Student: The target is a MoaD/ThiS family protein from a Planctomycetaceae bacterium: MPELLNLSSAITLQSKGSNCFEVIMVSVFIPPVLRTLSGGVRHVEIDAATVRDVVESLETQFPGMKQRLCEGDMLRPGINVAIGSRICGRALHEPIPDESEVHFLPAVAGG

The starting binder is an antibody Fv: VH: QVQLQESGPGLVKPSETLSLTCTVSGYSSKLKYSYNWIRQPFGKGLEWMGYIDDDGNTNFNPSLKNRVTISRDTSKNQFSLKLSSVTAADTAVYYCARSKGLFSLAYWGQGTTVTVSS VL: DIQMTQSPSSLSASVGDRVTITCRASQDIEDFLNWYQQKPGKAPKLLIYYTYLLQSGVPSRFSGSGSGTDYTFTISSLQPEDIATYFCQQYLQLPVTFGGGTKLEIK

The two are predicted to dock like this:
Amino acid sequence: MPELLNLSSAITLQSKGSNCFEVIMVSVFIPPVLRTLSGGVRHVEIDAATVRDVVESLETQFPGMKQRLCEGDMLRPGINVAIGSRICGRALHEPIPDESEVHFLPAVAGG
Amino acid sequence: QVQLQESGPGLVKPSETLSLTCTVSGYSSKLKYSYNWIRQPFGKGLEWMGYIDDDGNTNFNPSLKNRVTISRDTSKNQFSLKLSSVTAADTAVYYCARSKGLFSLAYWGQGTTVTVSS
Amino acid sequence: DIQMTQSPSSLSASVGDRVTITCRASQDIEDFLNWYQQKPGKAPKLLIYYTYLLQSGVPSRFSGSGSGTDYTFTISSLQPEDIATYFCQQYLQLPVTFGGGTKLEIK
Repeated sequence: MPELLNLSSAITLQSKGSNCFEVIMVSVFIPPVLRTLSGGVRHVEIDAATVRDVVESLETQFPGMKQRLCEGDMLRPGINVAIGSRICGRALHEPIPDESEVHFLPAVAGG
Repeated sequence: QVQLQESGPGLVKPSETLSLTCTVSGYSSKLKYSYNWIRQPFGKGLEWMGYIDDDGNTNFNPSLKNRVTISRDTSKNQFSLKLSSVTAADTAVYYCARSKGLFSLAYWGQGTTVTVSS
Repeated sequence: DIQMTQSPSSLSASVGDRVTITCRASQDIEDFLNWYQQKPGKAPKLLIYYTYLLQSGVPSRFSGSGSGTDYTFTISSLQPEDIATYFCQQYLQLPVTFGGGTKLEIK
């Protein structure tokens, strides 16, 4: 079964960095302070490989989100991103593994 | 799928060190997780003792942190708990658990009872 | 530490009843709340995470809601196999803390 596509779904398949026939979304959790921008939506599924991809997708879905999350080419001071169990810094190039849970946290949240 | 199993002695004498190991099988390591120890005295609530993550970072419950060490042996897919200077109050069922994300603990071992007695 | 106050501590209900359990946090926990089911002699089982999201394989009769400091767990139609103790758990900050539990029995 080398290059076999076993998936029978009509789902569009897209890989992050290796296999282009699998699309595995990441779950992105919107903190309460940003939910006026998302119209109350608490989480979304996003096709993303980096924190930048997440921010851009959130901005596309919910205009104004990028301004609230970012200052220049970084997350704003006081915002951390958590990817799985790991609390990451503010860098937008931070990679996100497939099937990750991504949270935007205030800097005092431990995680 | 992912399975966790606690192992270690069920009886520990007061003042000694309780030592348990959790073996993780069915592990697929694309994601980063927290590996946690939780205990439950019989008929009582759950107490989080601490965690170690895939990068070796740890955090321990402040009520226990001077007595708790959590470590990991990635070559064996194991993580371990040591609790020093035990007393009868440390008698409990001890669980290991892995997160699905931050600290939503989706995968648990079956638990092992540790009794602290003379 | 964030204290989790769970109520009631015990509850008795009939098959088919709607069951509601509440959890109050000592501070805003920003939806970082899980619900677990624990049957006698077994490990806890994650049912609901992030306040309302159903863990894979969990029946749809289980649900969660709430925000801020006040959170609710609901079983829409109680089944005999739902006899268990239920725990809430916050994960906004370390140490992770659990509610005291609610023992659910069938009348």

Where do they meet?

Tutor: The heavy chain meets target Ser85, Arg86 and Glu101. The light chain covers target Phe29, Pro32, Arg35, Arg42 and His43, and both reach target His103. Numbering runs sequentially along each chain, without an antibody scheme. None of these binders has been made or assayed, so structures and outcomes alike are predictions. Each candidate is compared with its parent, the best design so far.

Student: What happens with light Tyr50Asn?

Tutor: This CDR-L2 tyrosine lies against target Phe29 and His103 and hydrogen-bonds to Arg35. The mutation is predicted to impair binding severely. No reliable pose emerges, but asparagine is plausibly too short to do both jobs.

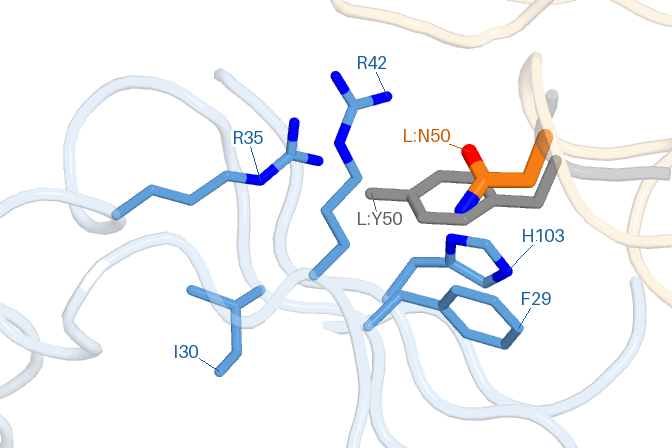
Light Tyr50Asn near target Phe29, Arg35 and His103, with the old side chain gray, the new one orange and target residues blue. Only one of the repeated predictions is pictured each time, with dashes for its possible hydrogen bonds; the discussion ignores those that don't recur across predictions.

Student: And light Tyr52Asp?

Tutor: Tyr52, in the same loop, rests on target Arg42 and hydrogen-bonds to His43. The candidate underperforms in silico. Aspartate forms a salt bridge with Arg42, which apparently does not repay the lost ring packing and His43 bond.

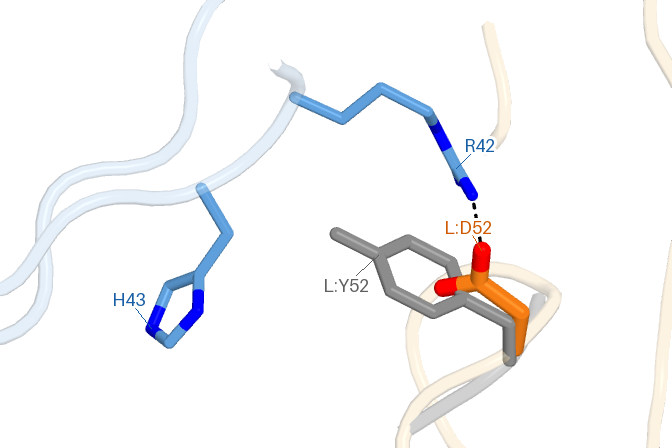
Light Tyr52Asp beside target Arg42 and His43.

Student: What about heavy Leu31Met?

Tutor: This CDR-H1 leucine only grazes target Pro97, Glu99 and Ser100. Predicted binding is essentially unchanged, so the parent stays. Methionine settles against Ser100, a contact that seems to add little.

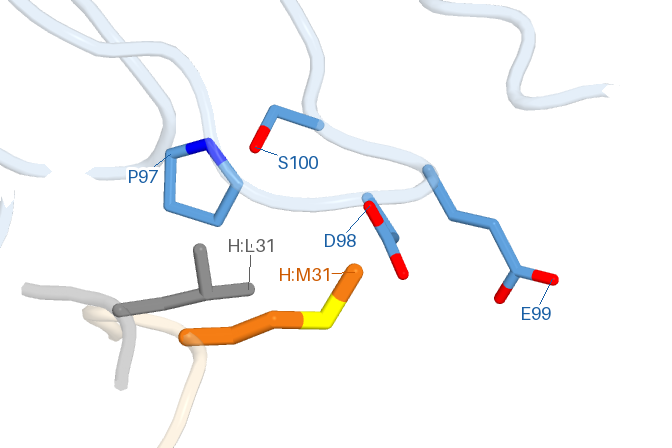
Heavy Leu31Met by the target loop from Pro97 to Ser100.

Student: How does light Glu30Tyr fare?

Tutor: Glu30, in CDR-L1, leans on target Pro32. The calculation strongly disfavors the mutation. The ring may be hard to accommodate, but without a trustworthy pose, contacts cannot explain the result.

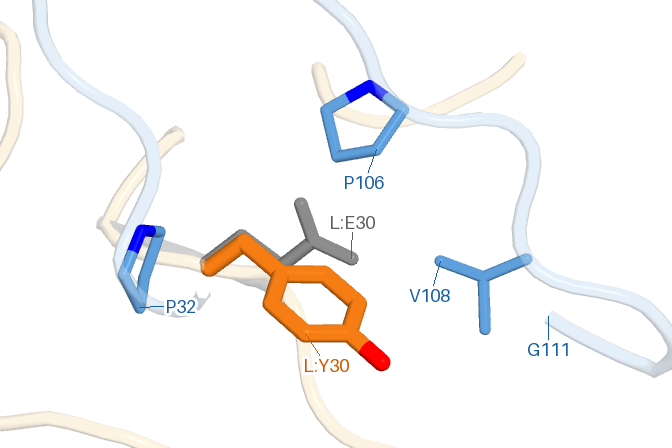
Light Glu30Tyr near target Pro32 and Pro106.

Student: What does heavy Lys32His do?

Tutor: Lys32, in CDR-H1, makes a backbone-to-backbone hydrogen bond with target Ser85, and its positive charge lies near Arg86. The mutation is predicted to improve binding greatly, and this candidate becomes the parent. Histidine keeps that bond, adds hydrogen bonding to Ser85 and the Arg86 backbone, and packs against both residues. A mostly neutral, polar ring probably relieves repulsion while fitting the surface more closely.

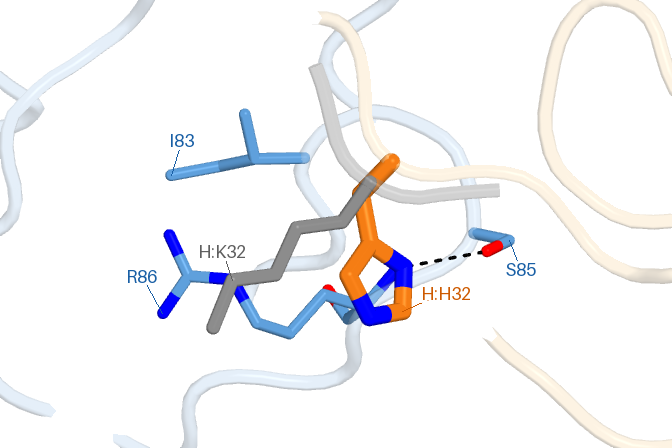
Heavy Lys32His beside target Ile83, Ser85 and Arg86.

Student: Suppose light Glu30Gly and Tyr50His come together.

Tutor: Glu30 contacts target Pro32, while Tyr50 contacts Phe29, His103 and Arg35. The pair is expected to hurt. Glycine hardly reaches the target, and histidine keeps the ring packing but lacks the Arg35 hydrogen bond. Either loss could be responsible.

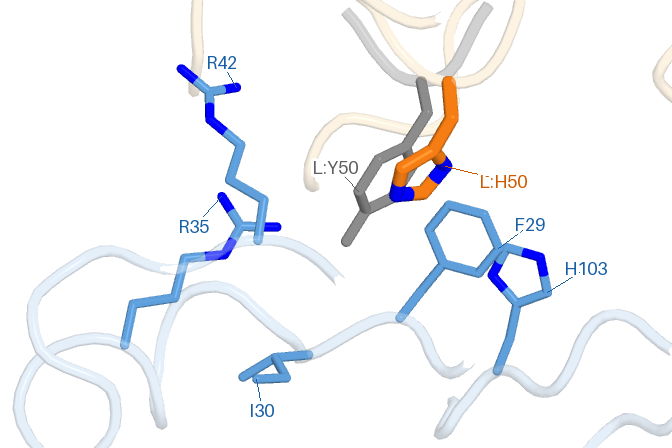
Light Tyr50His near target Phe29, Arg35 and His103.

Student: And heavy Leu31Val with light Phe32Tyr?

Tutor: In this parent, heavy Leu31 touches target Pro97 and Ser100, and light Phe32, in CDR-L1, lies on His103 and Leu105. The candidate outperforms in silico, and both mutations are carried forward. Valine shifts to target Glu99. Tyrosine preserves the ring contacts and adds a hydrogen bond to His103, although light Tyr50 stops packing there. The new bond is a plausible benefit, but neither mutation can be credited alone.

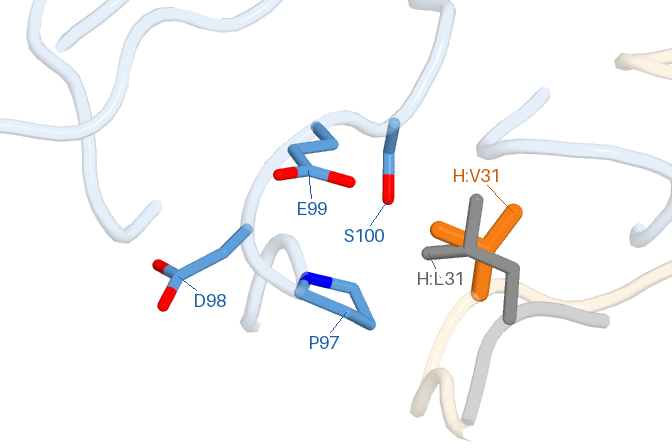
Heavy Leu31Val by target Pro97, Glu99 and Ser100.

Student: What about light Glu30Leu?

Tutor: Glu30 now rests against target Pro32 and Pro106. The calculation is indifferent to the change, so glutamate stays. Leucine touches the same prolines, suggesting that this position supplies packing and needs no charge.

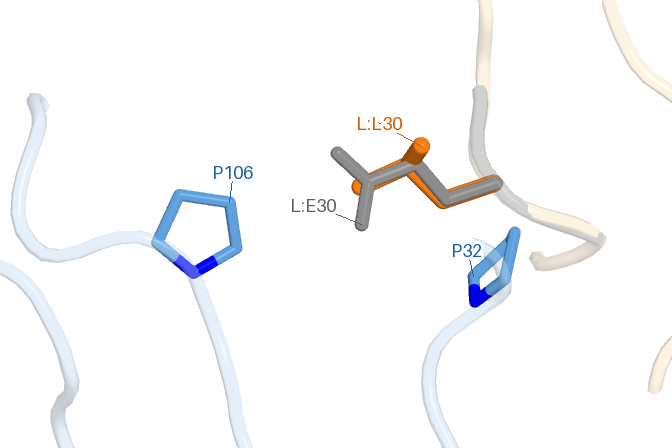
Light Glu30Leu with target Pro32 and Pro106.

Student: How do heavy Tyr33Trp and Gly101Asp fare together?

Tutor: Tyr33 has a backbone hydrogen bond to target Ser85, and Gly101, in CDR-H3, skims Gly84, Ser85 and Glu101. The combination is predicted to impair binding sharply. Tryptophan loses the Ser85 bond. Aspartate presses against target Gly84 and Glu101 and bonds to the latter's backbone, but brings two negative charges together. Repulsion may contribute, though the tryptophan's share is unknown.

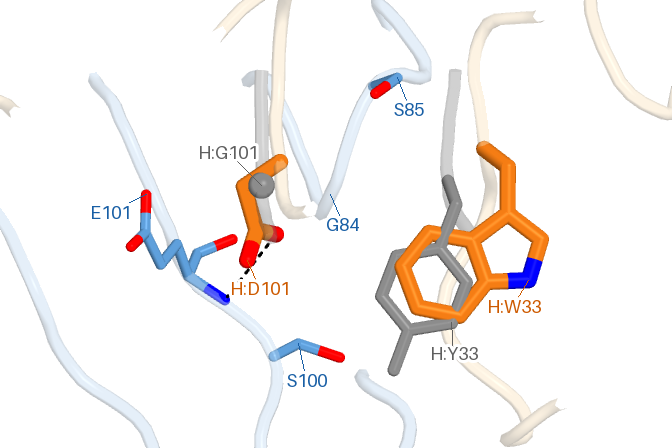
Heavy Gly101Asp and Tyr33Trp near target Gly84, Ser85 and Glu101.

Student: What of heavy His32Thr with light Glu30Tyr?

Tutor: His32 hydrogen-bonds with target Ser85 and packs against Arg86, while Glu30 touches Pro32 and Pro106. This candidate underperforms in silico. Threonine retains the backbone-to-backbone bond and Arg86 contact but has less hydrogen bonding to Ser85, and tyrosine keeps only Pro32. Since Glu30Tyr is disfavored alone in the starting design, threonine need not be to blame.

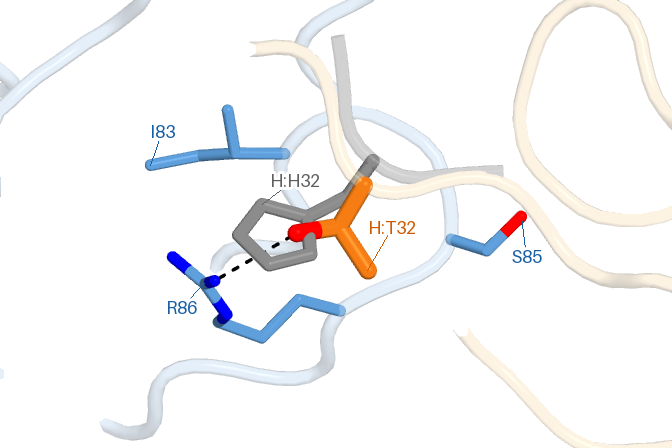
Heavy His32Thr beside target Ile83, Ser85 and Arg86.

Student: And light Tyr50Thr?

Tutor: Here Tyr50 lies against target Phe29 and hydrogen-bonds to Arg35. The mutation is expected to hurt. Threonine still touches Phe29 but loses Arg35, and the heavy chain's bonds around target Ser85 rearrange. As with asparagine and histidine, a shorter side chain seems unable to match tyrosine's reach.

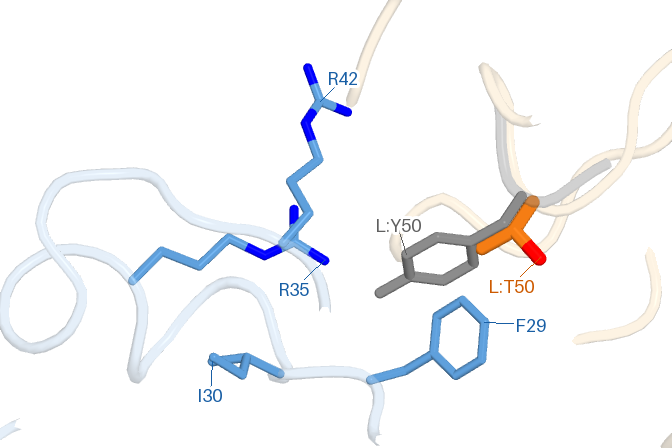
Light Tyr50Thr near target Phe29 and Arg35.

Student: What happens with light Asp31Ile and Thr51Gly?

Tutor: Asp31, in CDR-L1, forms salt bridges with target Arg35 and Arg42, while Thr51 only brushes Arg42. The pair is heavily disfavored by the calculation. Isoleucine touches both arginines without balancing their charge, and glycine makes no lasting contact. The missing salt bridges are the likeliest cause, though glycine could also loosen CDR-L2.

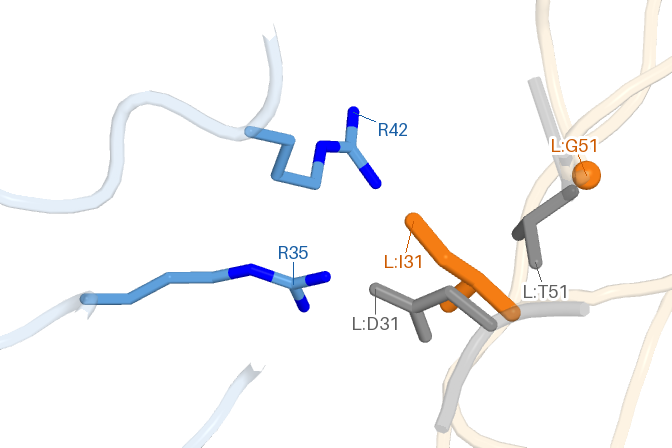
Light Asp31Ile and Thr51Gly with target Arg35 and Arg42.

Student: And heavy His32Gly with light Tyr50Asn?

Tutor: His32 engages target Ser85 and Arg86, and Tyr50 engages Phe29 and Arg35. Together the mutations are predicted to impair binding greatly. Glycine keeps only the backbone-to-backbone bond with Ser85, and asparagine only the Phe29 contact. Both losses could matter, but Tyr50Asn is already strongly disfavored alone, so glycine's cost is unclear.

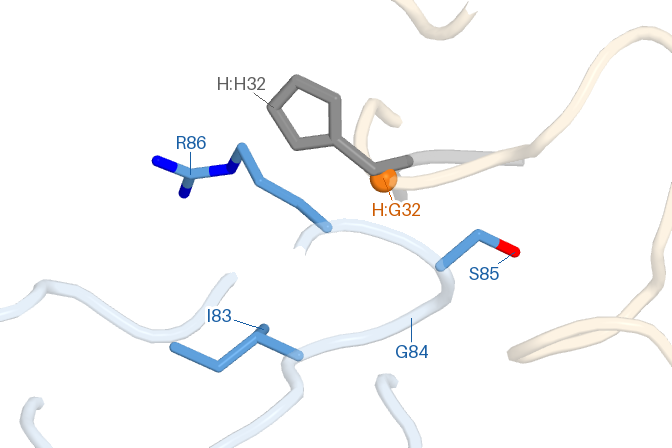
Heavy His32Gly by the target stretch from Ile83 to Arg86.

Student: What does heavy Ser34Tyr do?

Tutor: Ser34, in CDR-H1, has a backbone hydrogen bond to target Ser85. The calculation disfavors the mutation. Tyrosine packs against Ser85 instead, while heavy Asp55 loses its salt bridge with target Arg86, and heavy Leu102 and light Tyr32 lose contact with Leu105. The larger side chain probably nudges the interface out of place.

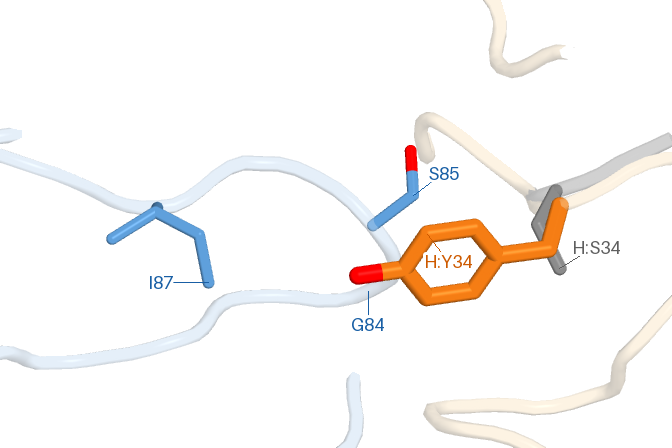
Heavy Ser34Tyr near target Gly84, Ser85 and Ile87.

Student: How about heavy Leu102Phe?

Tutor: This CDR-H3 leucine nestles against target Ala82, Ser85, His103 and Leu105. The candidate is level with the parent in silico and is not kept. Phenylalanine retains Ala82 and His103, and heavy Gly101 gains a backbone bond with Ser85. Another large hydrophobic side chain appears to serve about equally well.

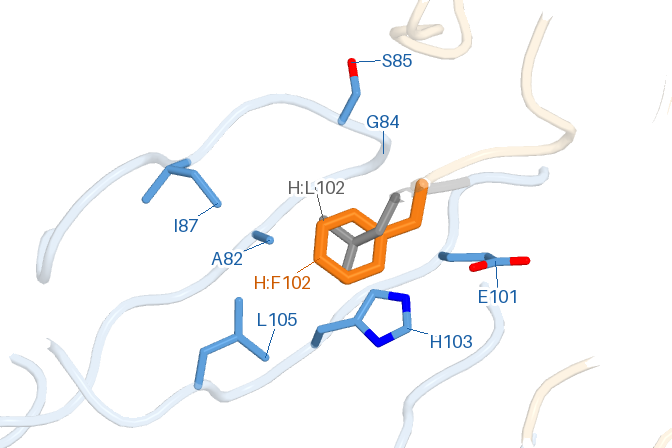
Heavy Leu102Phe near target Ala82, His103 and Leu105.

Student: And light Val96Phe?

Tutor: Val96, in CDR-L3, has no persistent contact with the target. The mutation is expected to help, and this candidate becomes the parent. Phenylalanine has no such contact either, but the heavy chain adjusts: His32 gains packing against target Ile83 and Pro97, and Ser99 bonds to Ser85. Meanwhile, heavy His32 and Tyr33 give up some hydrogen bonding to Ser85, and heavy Lys100 loses its salt bridge with target Glu101. The ring may act indirectly by reseating the loops, but these mixed changes do not settle the cause.

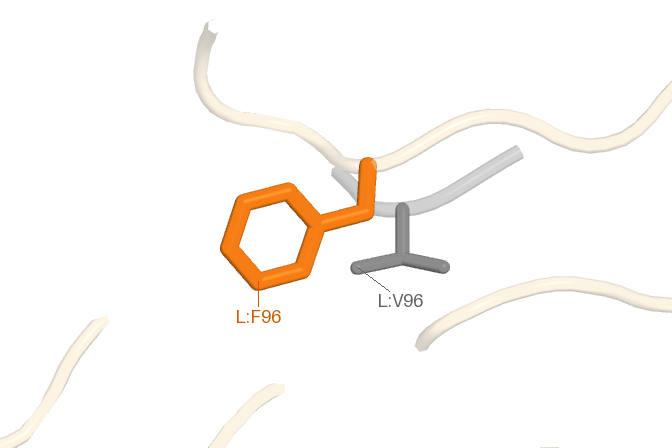
Light Val96Phe, with no target residue close enough to draw.

Student: What about heavy Leu102Ser with light Tyr52Glu?

Tutor: Leu102 now covers target His103 and Leu105, with backbone hydrogen bonds to Ser85 and Glu101. Tyr52 rests on target Arg42 and bonds to His43. The candidate underperforms in silico. Serine touches Gly84 and bonds to Glu101 but leaves the His103 and Leu105 surface. Glutamate keeps the Arg42 packing and adds a salt bridge, yet loses His43, as aspartate does. Either loss could outweigh the new polar contacts.

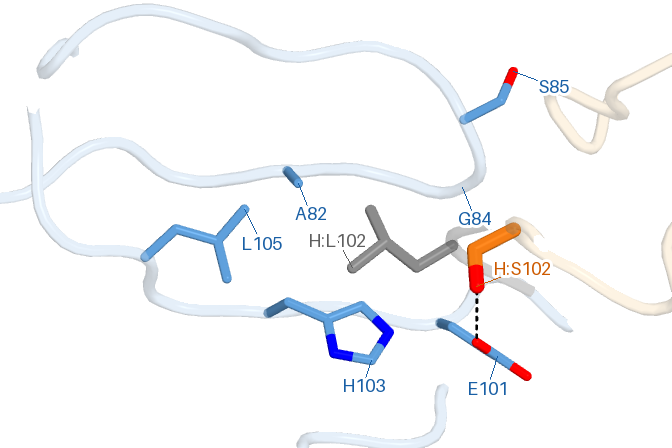
Heavy Leu102Ser near target Gly84, Glu101, His103 and Leu105.

Student: Which design comes out best?

Tutor: The one carrying heavy Leu31Val and Lys32His with light Phe32Tyr and Val96Phe. It is predicted to bind far better than the start, with a confidently modelled interface: VH: QVQLQESGPGLVKPSETLSLTCTVSGYSSKVHYSYNWIRQPFGKGLEWMGYIDDDGNTNFNPSLKNRVTISRDTSKNQFSLKLSSVTAADTAVYYCARSKGLFSLAYWGQGTTVTVSS VL: DIQMTQSPSSLSASVGDRVTITCRASQDIEDYLNWYQQKPGKAPKLLIYYTYLLQSGVPSRFSGSGSGTDYTFTISSLQPEDIATYFCQQYLQLPFTFGGGTKLEIK

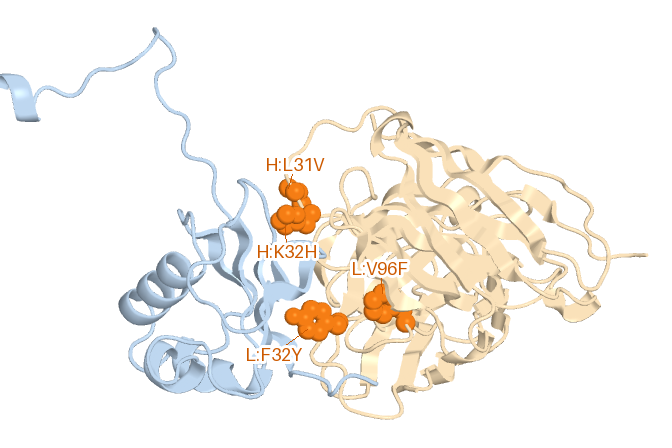
The final complex, with the target pale blue, the binder pale orange and side chains that differ from the start as orange spheres.

Student: So what does this target want from a binder?

Tutor: Around target Ser85 and Arg86, the predictions favor histidine over lysine at heavy 32 and a small serine at heavy 34, with heavy Asp55 pairing with Arg86. Target His103 and Leu105 suit a large hydrophobic residue at heavy 102 and an aromatic at light 32, where tyrosine adds a hydrogen bond.

Around target Arg35 and Arg42, they favor keeping the negative charge of light Asp31, along with tyrosines at light 50 and 52, which combine packing with hydrogen bonds to Arg35 and His43. Light 30 accepts glutamate or leucine against the target prolines, and phenylalanine is favored at light 96 without direct contact.

They argue against tyrosine at light 30 or heavy 34, shortening light Tyr50, and trading light Tyr52 for an acid. Like charges beside target Arg86 or Glu101 also look best avoided, though the evidence for Glu101 comes only from a paired mutation.